Engineer: The site on our target, a hemerythrin-like domain-containing protein from Dothideomycetes, features a lone tryptophan beside a stretch of phenylalanines and methionines.

The target sequence is: MSLQQFLPFGLDFCKHLERHHGLEERVIFPFLARKMPAFRKELELLTQHKQIHAGLHSLQEYLQETEQGARDFRMQEMKEIMDSFGTVLWEHLKDEVEQLGAENMRKYWALEEMRQIPMYDTEIKVQLP

Our starting minibinder, 72 residues long, is: DDSDEVLRQVRRFLAEARRADRDLGSAGDLRDAAAYAAPFQGMKYVVDNGGSDEAFEELERLADEAEDVLRR

This is the structural model for those sequences.
């Protein structure tokens, strides 16, 4: 992957993660909160998403300005932006993987109920030349 | 050190997502969570290593793995 490919890759990541969090807030988390205490912590979950959103906004602006030629790209500057929200994002995603794993889901939902949880198809698309 | 462990955890998340039954509604959000962790940590690996050729190759592998999970 070249630097020229790296910039739009990062922009696509920001776009898709924002979309994913939006669907979680409107649809997925409310459904899961019906039975799962981990998703009833609405204030905590929304606070994490808000922090991540602010970081993604900063990252998106940096990468757009670089791609448009309005600034020079510096790995250290991108690193600082990513570090500003990376711990929150990582812990948030780790918690989701743990909570949505089959073993944990079986504690709260019968198989037929799991099929009724809202489904959506969110993809990260990597466009390689 | 610590980056290697994080990348191993990312691959474990992707494996978990691959095993998830596609007919379960929860699998969509699980796949998304795992598949966003991979590109984020891959990009972090790139910037932490100054954009070395090796780091870009690792990101490319992680991105391919995440795409496979999302397409399942």

Analyst: Every structure and binding effect we discuss is computed, and none is measured.

Engineer: What happens to binding if we give the binder V47->F + E60->Q?

Analyst: It's predicted to weaken, so the start remains the running best. On helix 2, the new ring reaches target F6 and F73 but leaves K79, while binder V46 loses its packing. On helix 3, Q60 drops the hydrogen bond to the target's M1 backbone. Either change could be responsible.

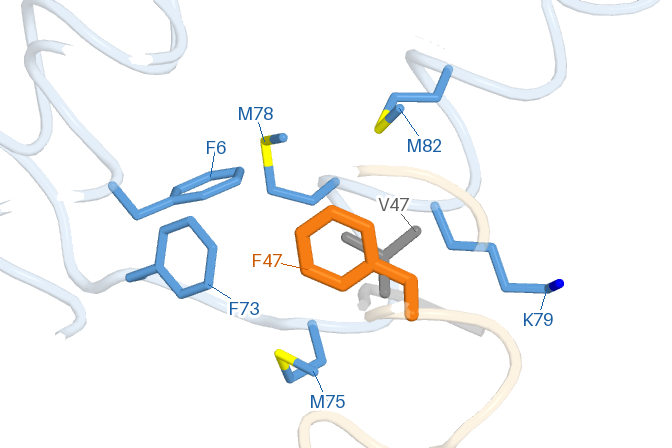
V47->F near target F6, F73 and M75, with the old side chain gray, the new one orange and target residues blue. Here and below, any dashes link polar atoms that lie close in one sampled model; the text goes by what most predictions agree on, which may be fewer bonds.

Engineer: Before I order R22->F + M43->Q, does it hurt binding?

Analyst: Yes, severely, and the prediction yields no reliable complex. Loop residue R22 only grazes target M119, whereas M43 on helix 2 sits among target F6, F9, F13, M78 and M82. I suspect that oily pocket rejects a polar amide, though the mutations aren't separated.

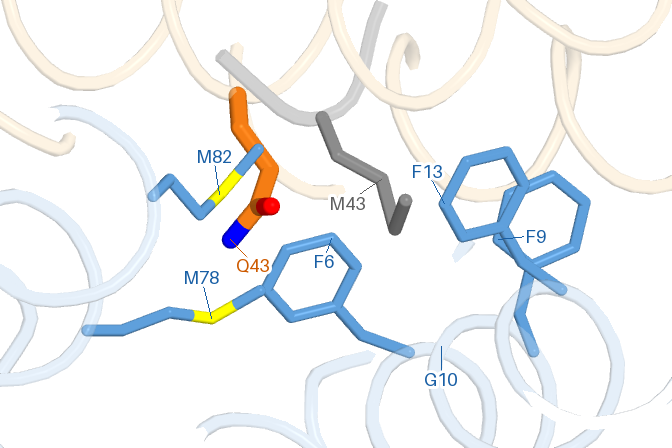
M43->Q laid onto the earlier design's pose, among target F6, F9, F13 and M82.

Engineer: Will the target be bound less tightly after V6->Y + V46->N?

Analyst: Yes, far less tightly in the model. On helix 1, Y6 meets target W90 just as valine does. On helix 2, N46 gives up valine's packing against target F6 and M75, so lost hydrophobic contact seems the likelier cause.

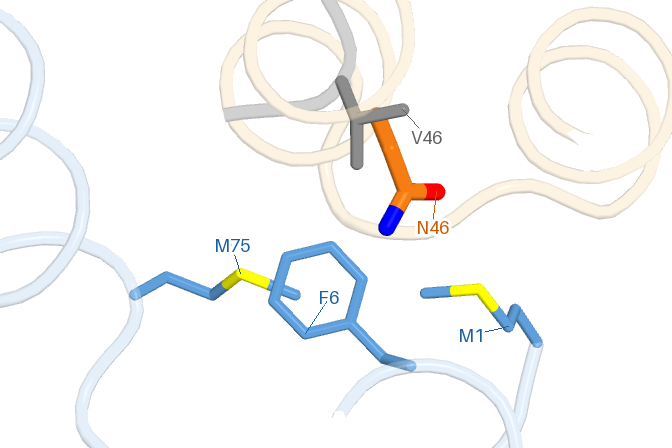
V46->N beside target M1, F6 and M75.

Engineer: What if we go with F40->L + F56->D?

Analyst: Predicted binding falls sharply, with no dependable placement of the binder. F40 on helix 2 normally lies against target F13, M82, F85, G86 and L89, and F56 on helix 3 covers target M1, F6 and M75. Replacing one ring with a smaller group and the other with a charge probably undermines both nonpolar patches.

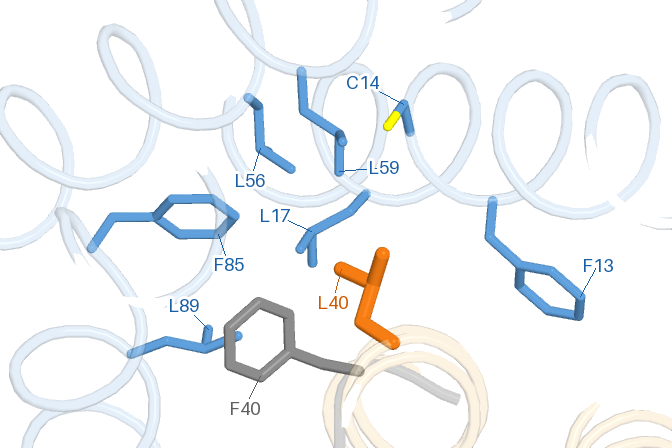
F40->L with target F13, L17, F85 and L89.

Engineer: Would V10->A hurt binding?

Analyst: No, it's predicted to help, and this mutant becomes the running best. The shorter helix 1 side chain nearly lets go of target W90, but binder Q41 gains a hydrogen bond to that tryptophan. Binder F13 and L24 also pick up target L93 and A102, respectively, while some other packing disappears. Less bulk may let the helices settle differently around W90.

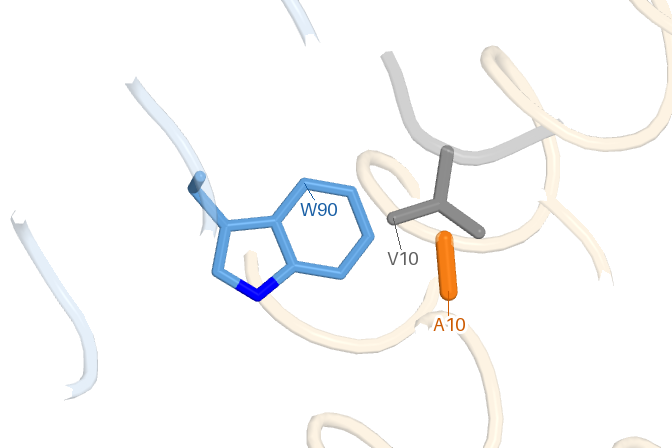
V10->A next to target W90.

Engineer: Building on that, is the grip looser after G25->A + L70->A?

Analyst: Yes, the modelled grip is looser. Loop residue 25 trades a backbone hydrogen bond with target M114 for simple packing. Position 70 on helix 3 has no consistent target contact before or after, so the contacts can't explain any part it plays.

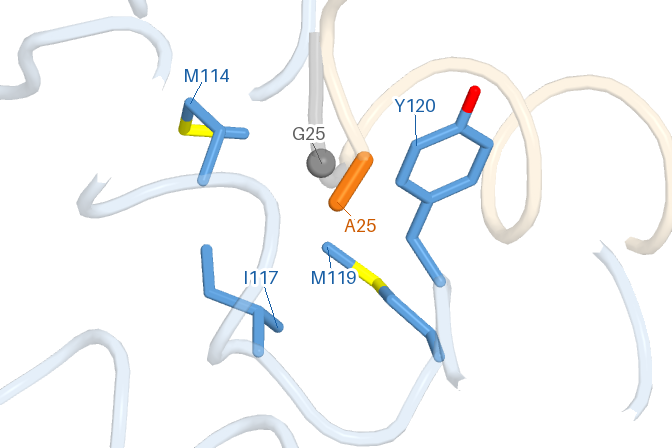
G25->A near target M114, I117 and M119.

Engineer: What does K44->W do to binding?

Analyst: It weakens it, by the prediction. K44 on helix 2 forms a salt bridge with target D83. Tryptophan hydrogen-bonds there and rests on target M82 and G86, but that apparently doesn't repay losing the charge pair and binder Q41's hydrogen bond.

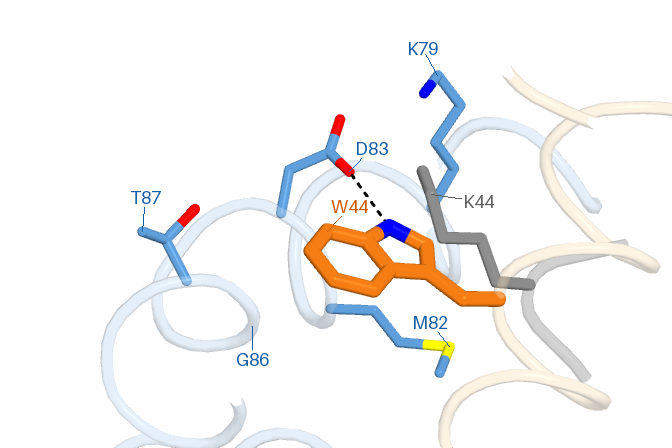
K44->W beside target M82, D83 and G86.

Engineer: Before F40->N + K44->E goes on the order sheet, does binding suffer?

Analyst: Yes, it's expected to. N40 keeps only target F13 and L89 from the ring's broad footprint, and E44 turns the attraction to target D83 into a meeting of negative charges. Both plausibly contribute.

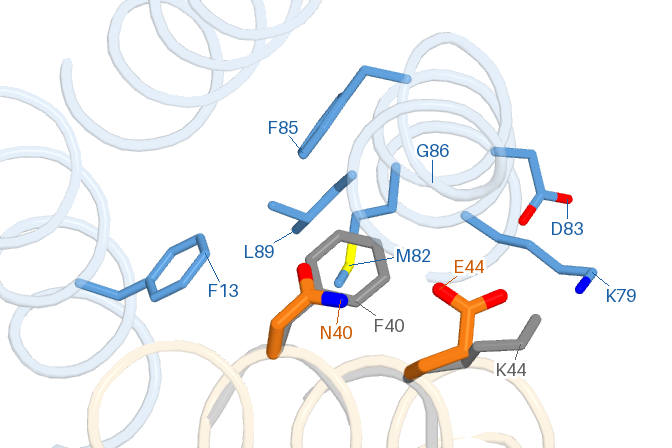
F40->N + K44->E with target F13, D83 and L89.

Engineer: Is the target held less tightly with Y36->Q + L59->F?

Analyst: Yes, less tightly in the prediction. Position 36 on helix 2 keeps target H16 and swaps H20 for L17. On helix 3, F59 touches the same target residues as leucine: M1, F6 and F9. Binder Q41 loses its hydrogen bond while D32 gains one, leaving no clear culprit.

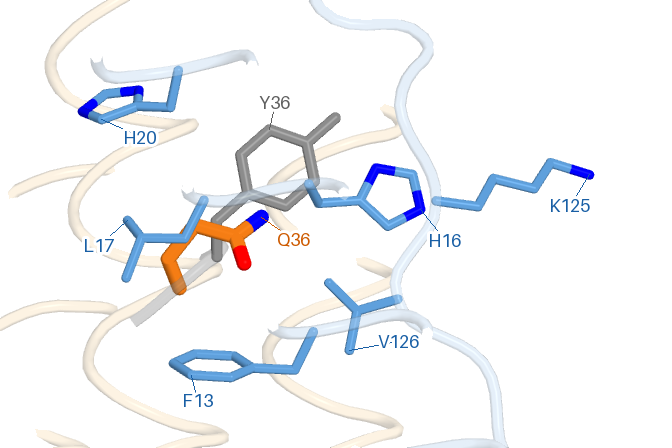
Y36->Q near target H16, L17 and H20.

Engineer: How does binding respond to A33->E?

Analyst: It's computed to stay roughly unchanged, so we keep alanine. This helix 2 position still touches target H20, and glutamate adds packing on L93 and E96 plus a hydrogen bond to H21. Repulsion from target E24 and E96 may cancel those gains.

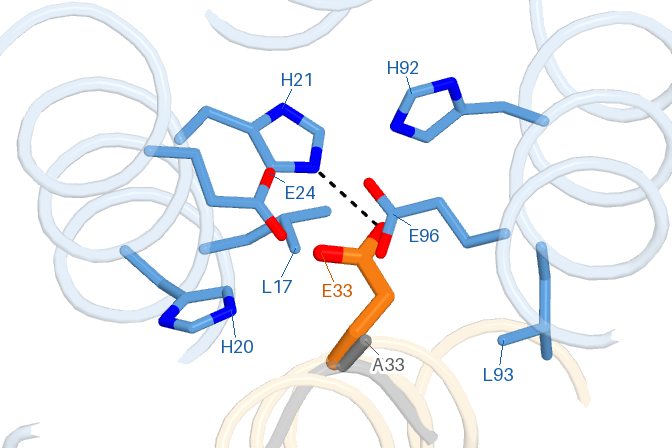
A33->E among target H20, H21, E24 and E96.

Engineer: Is there any harm in D32->L?

Analyst: Yes, predicted binding suffers. Aspartate on helix 2 only brushes target H20, while leucine leans on both H20 and Y120. However, binder S26 and Q41 lose their hydrogen bonds to target L100 and W90, which may outweigh the extra packing.

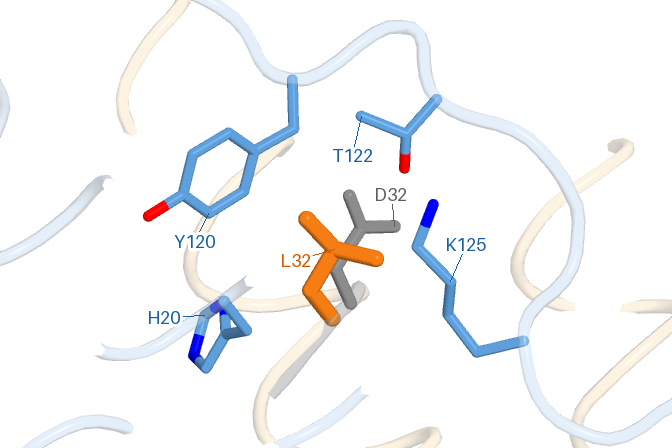
D32->L beside target H20 and Y120.

Engineer: Will Y36->R + A38->I loosen the complex?

Analyst: No, it's modelled as about equally tight, and isn't carried forward. R36 exchanges target H20 for L17, while helix 2 neighbor I38 reaches target L93, where alanine merely skims W90. Hydrogen bonds from binder G25 and Q41 disappear. A ring at 36 seems dispensable, at least in this pairing.

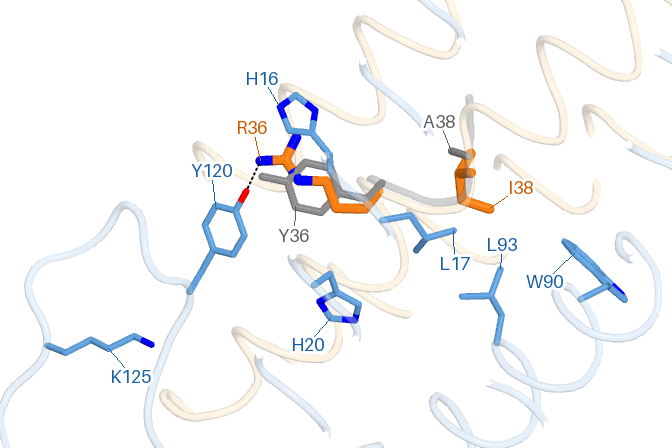
Y36->R + A38->I with target H16, L17, W90 and L93.

Engineer: What happens with Y36->N + M43->V?

Analyst: Predicted binding gets much weaker. N36 leaves target H20 but hydrogen-bonds to the L17 backbone. V43 no longer reaches target F13 or M78. Since position 36 can tolerate change, my inference is that short, branched valine underfills methionine's pocket.

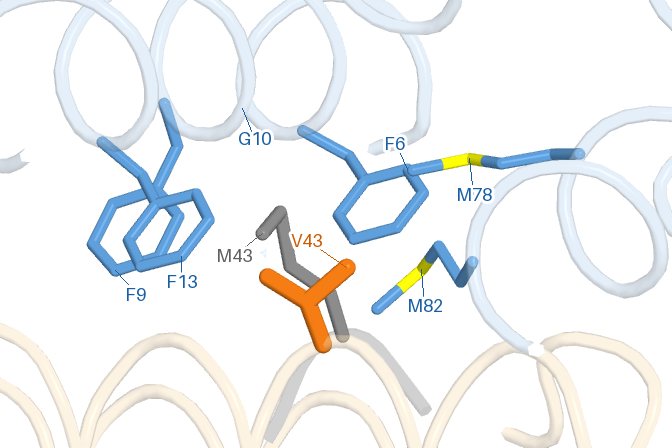
M43->V among target F6, F9, F13, M78 and M82.

Engineer: If I order G25->A + G50->A, do I lose binding?

Analyst: No, the prediction is essentially neutral, and the running best stands. A25 loses the backbone hydrogen bond to target M114, while loop position 50 stays at the fringe of target M75. That casts suspicion on L70->A in the earlier pair, without proving it.

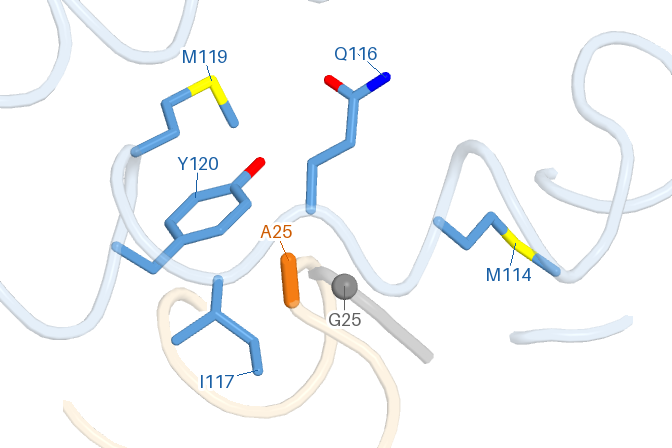
G25->A beside target M114, Q116 and I117.

Engineer: Is binding less tight after S26->T?

Analyst: No, it's expected to be about equal, so serine stays. Both small hydroxyl residues on helix 2 hydrogen-bond to the target's L100 backbone and touch L100 and M105. Binder Q41's hydrogen bond vanishes here too, so losing it needn't be costly.

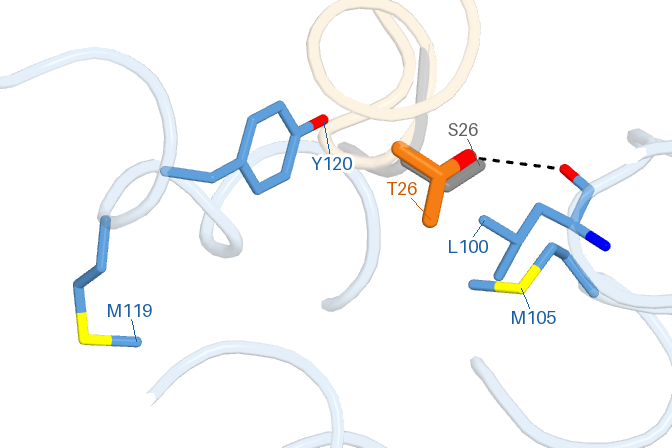
S26->T against target L100 and M105.

Engineer: Where does A10->I + A33->Y take us?

Analyst: Toward weaker predicted binding. I10 restores packing on target W90, and Y33 moves from target H20 to L93 and V97. Meanwhile, binder L24 and G25 lose hold of target M114. Added bulk at either position may shift the binder enough to lift that loop.

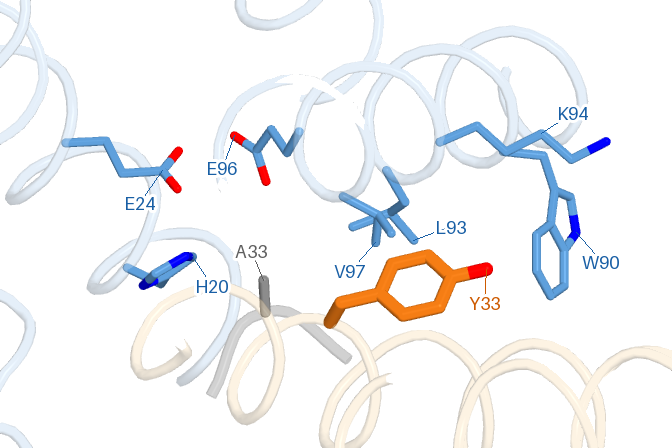
A33->Y near target H20, L93 and V97.

Engineer: Does M43->H damage binding?

Analyst: Yes, the predicted loss is large, and no trustworthy bound arrangement emerges. This mutant isolates position 43. Histidine's rigid, polar ring probably suits the target's phenylalanines and methionines much less than a flexible, nonpolar chain, which also fits the glutamine and valine mutants.

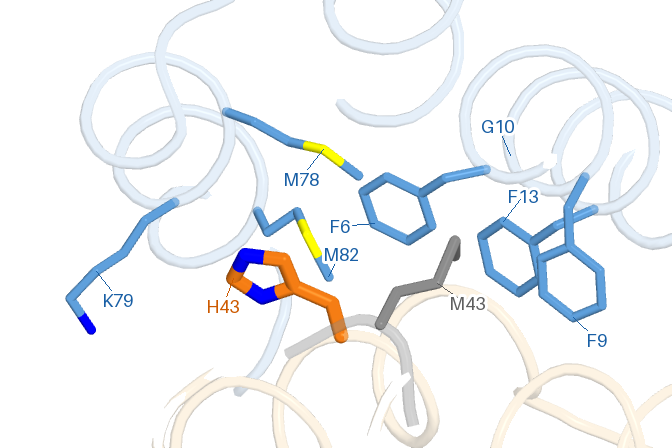
M43->H laid onto the earlier design's pose, among target F6, F9, F13 and M78.

Engineer: Will the target be held more loosely with G28->L?

Analyst: Yes, according to the model. Glycine on helix 2 hardly meets target M119 and Y120. Leucine settles against M119, but binder G25, S26 and Q41 lose their hydrogen bonds. Making room for it may disturb the nearby backbone.

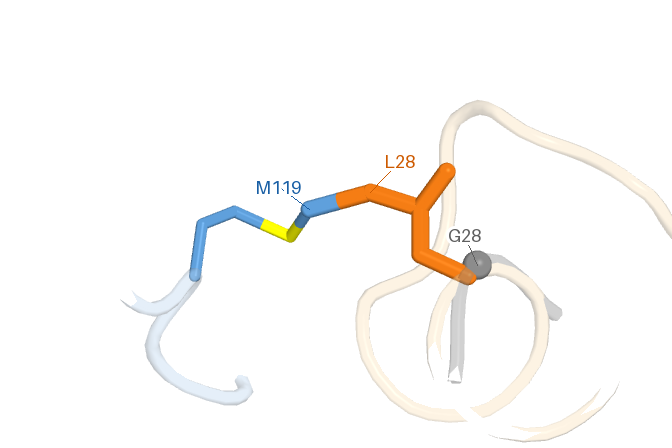
G28->L beside target M119.

Engineer: What happens to binding with E16->R + L24->Y?

Analyst: It's predicted to improve, giving a new running best. On helix 1, R16 rests on target V97, which glutamate scarcely reaches. In the loop, Y24 keeps leucine's partners, target A102 and M114. Arginine's longer chain or tyrosine's broader face may cover these nonpolar spots better, but neither can be credited alone.

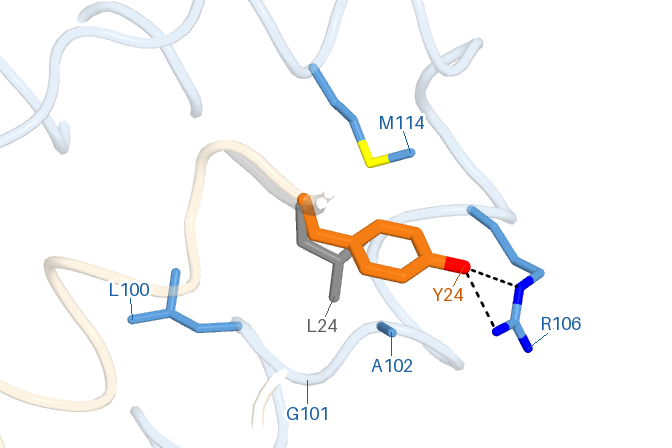
L24->Y near target A102, R106 and M114.

Engineer: Which design is best overall?

Analyst: The one carrying V10->A + E16->R + L24->Y. It's predicted to bind far better than the start, with a confidently modelled interface.

Its sequence is: DDSDEVLRQARRFLARARRADRDYGSAGDLRDAAAYAAPFQGMKYVVDNGGSDEAFEELERLADEAEDVLRR

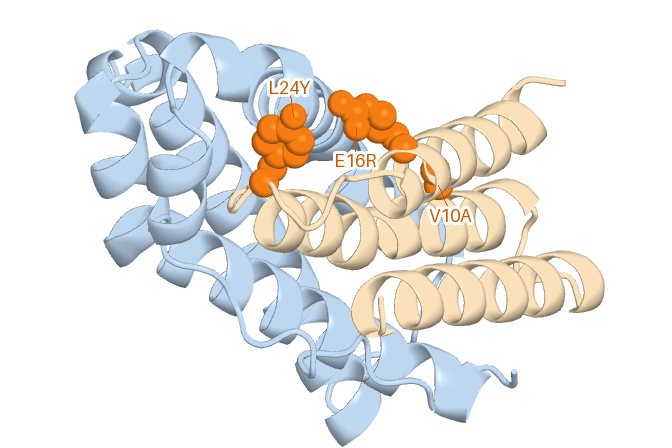
The final complex, with the target pale blue, the binder pale orange and side chains that differ from the start as orange spheres.

Engineer: So what does this target want from a binder?

Analyst: The predictions favor a nonpolar face against the target's phenylalanines and methionines. The clearest requirement is a long, flexible, hydrophobic side chain like binder M43. Paired mutations suggest keeping aromatic F40 and F56 and compact V46 and V47 around it, and K44 supplies a positive charge opposite target D83.

Near target W90, they favor a small residue at binder position 10, with R16 and Y24 together covering target V97, A102 and M114. Binder positions 26, 33 and 36 allow some variation. Avoid polar groups in the oily patch, giving up the salt bridge at 44, and leucine-like bulk at 28 or 32, where new packing comes with lost hydrogen bonds.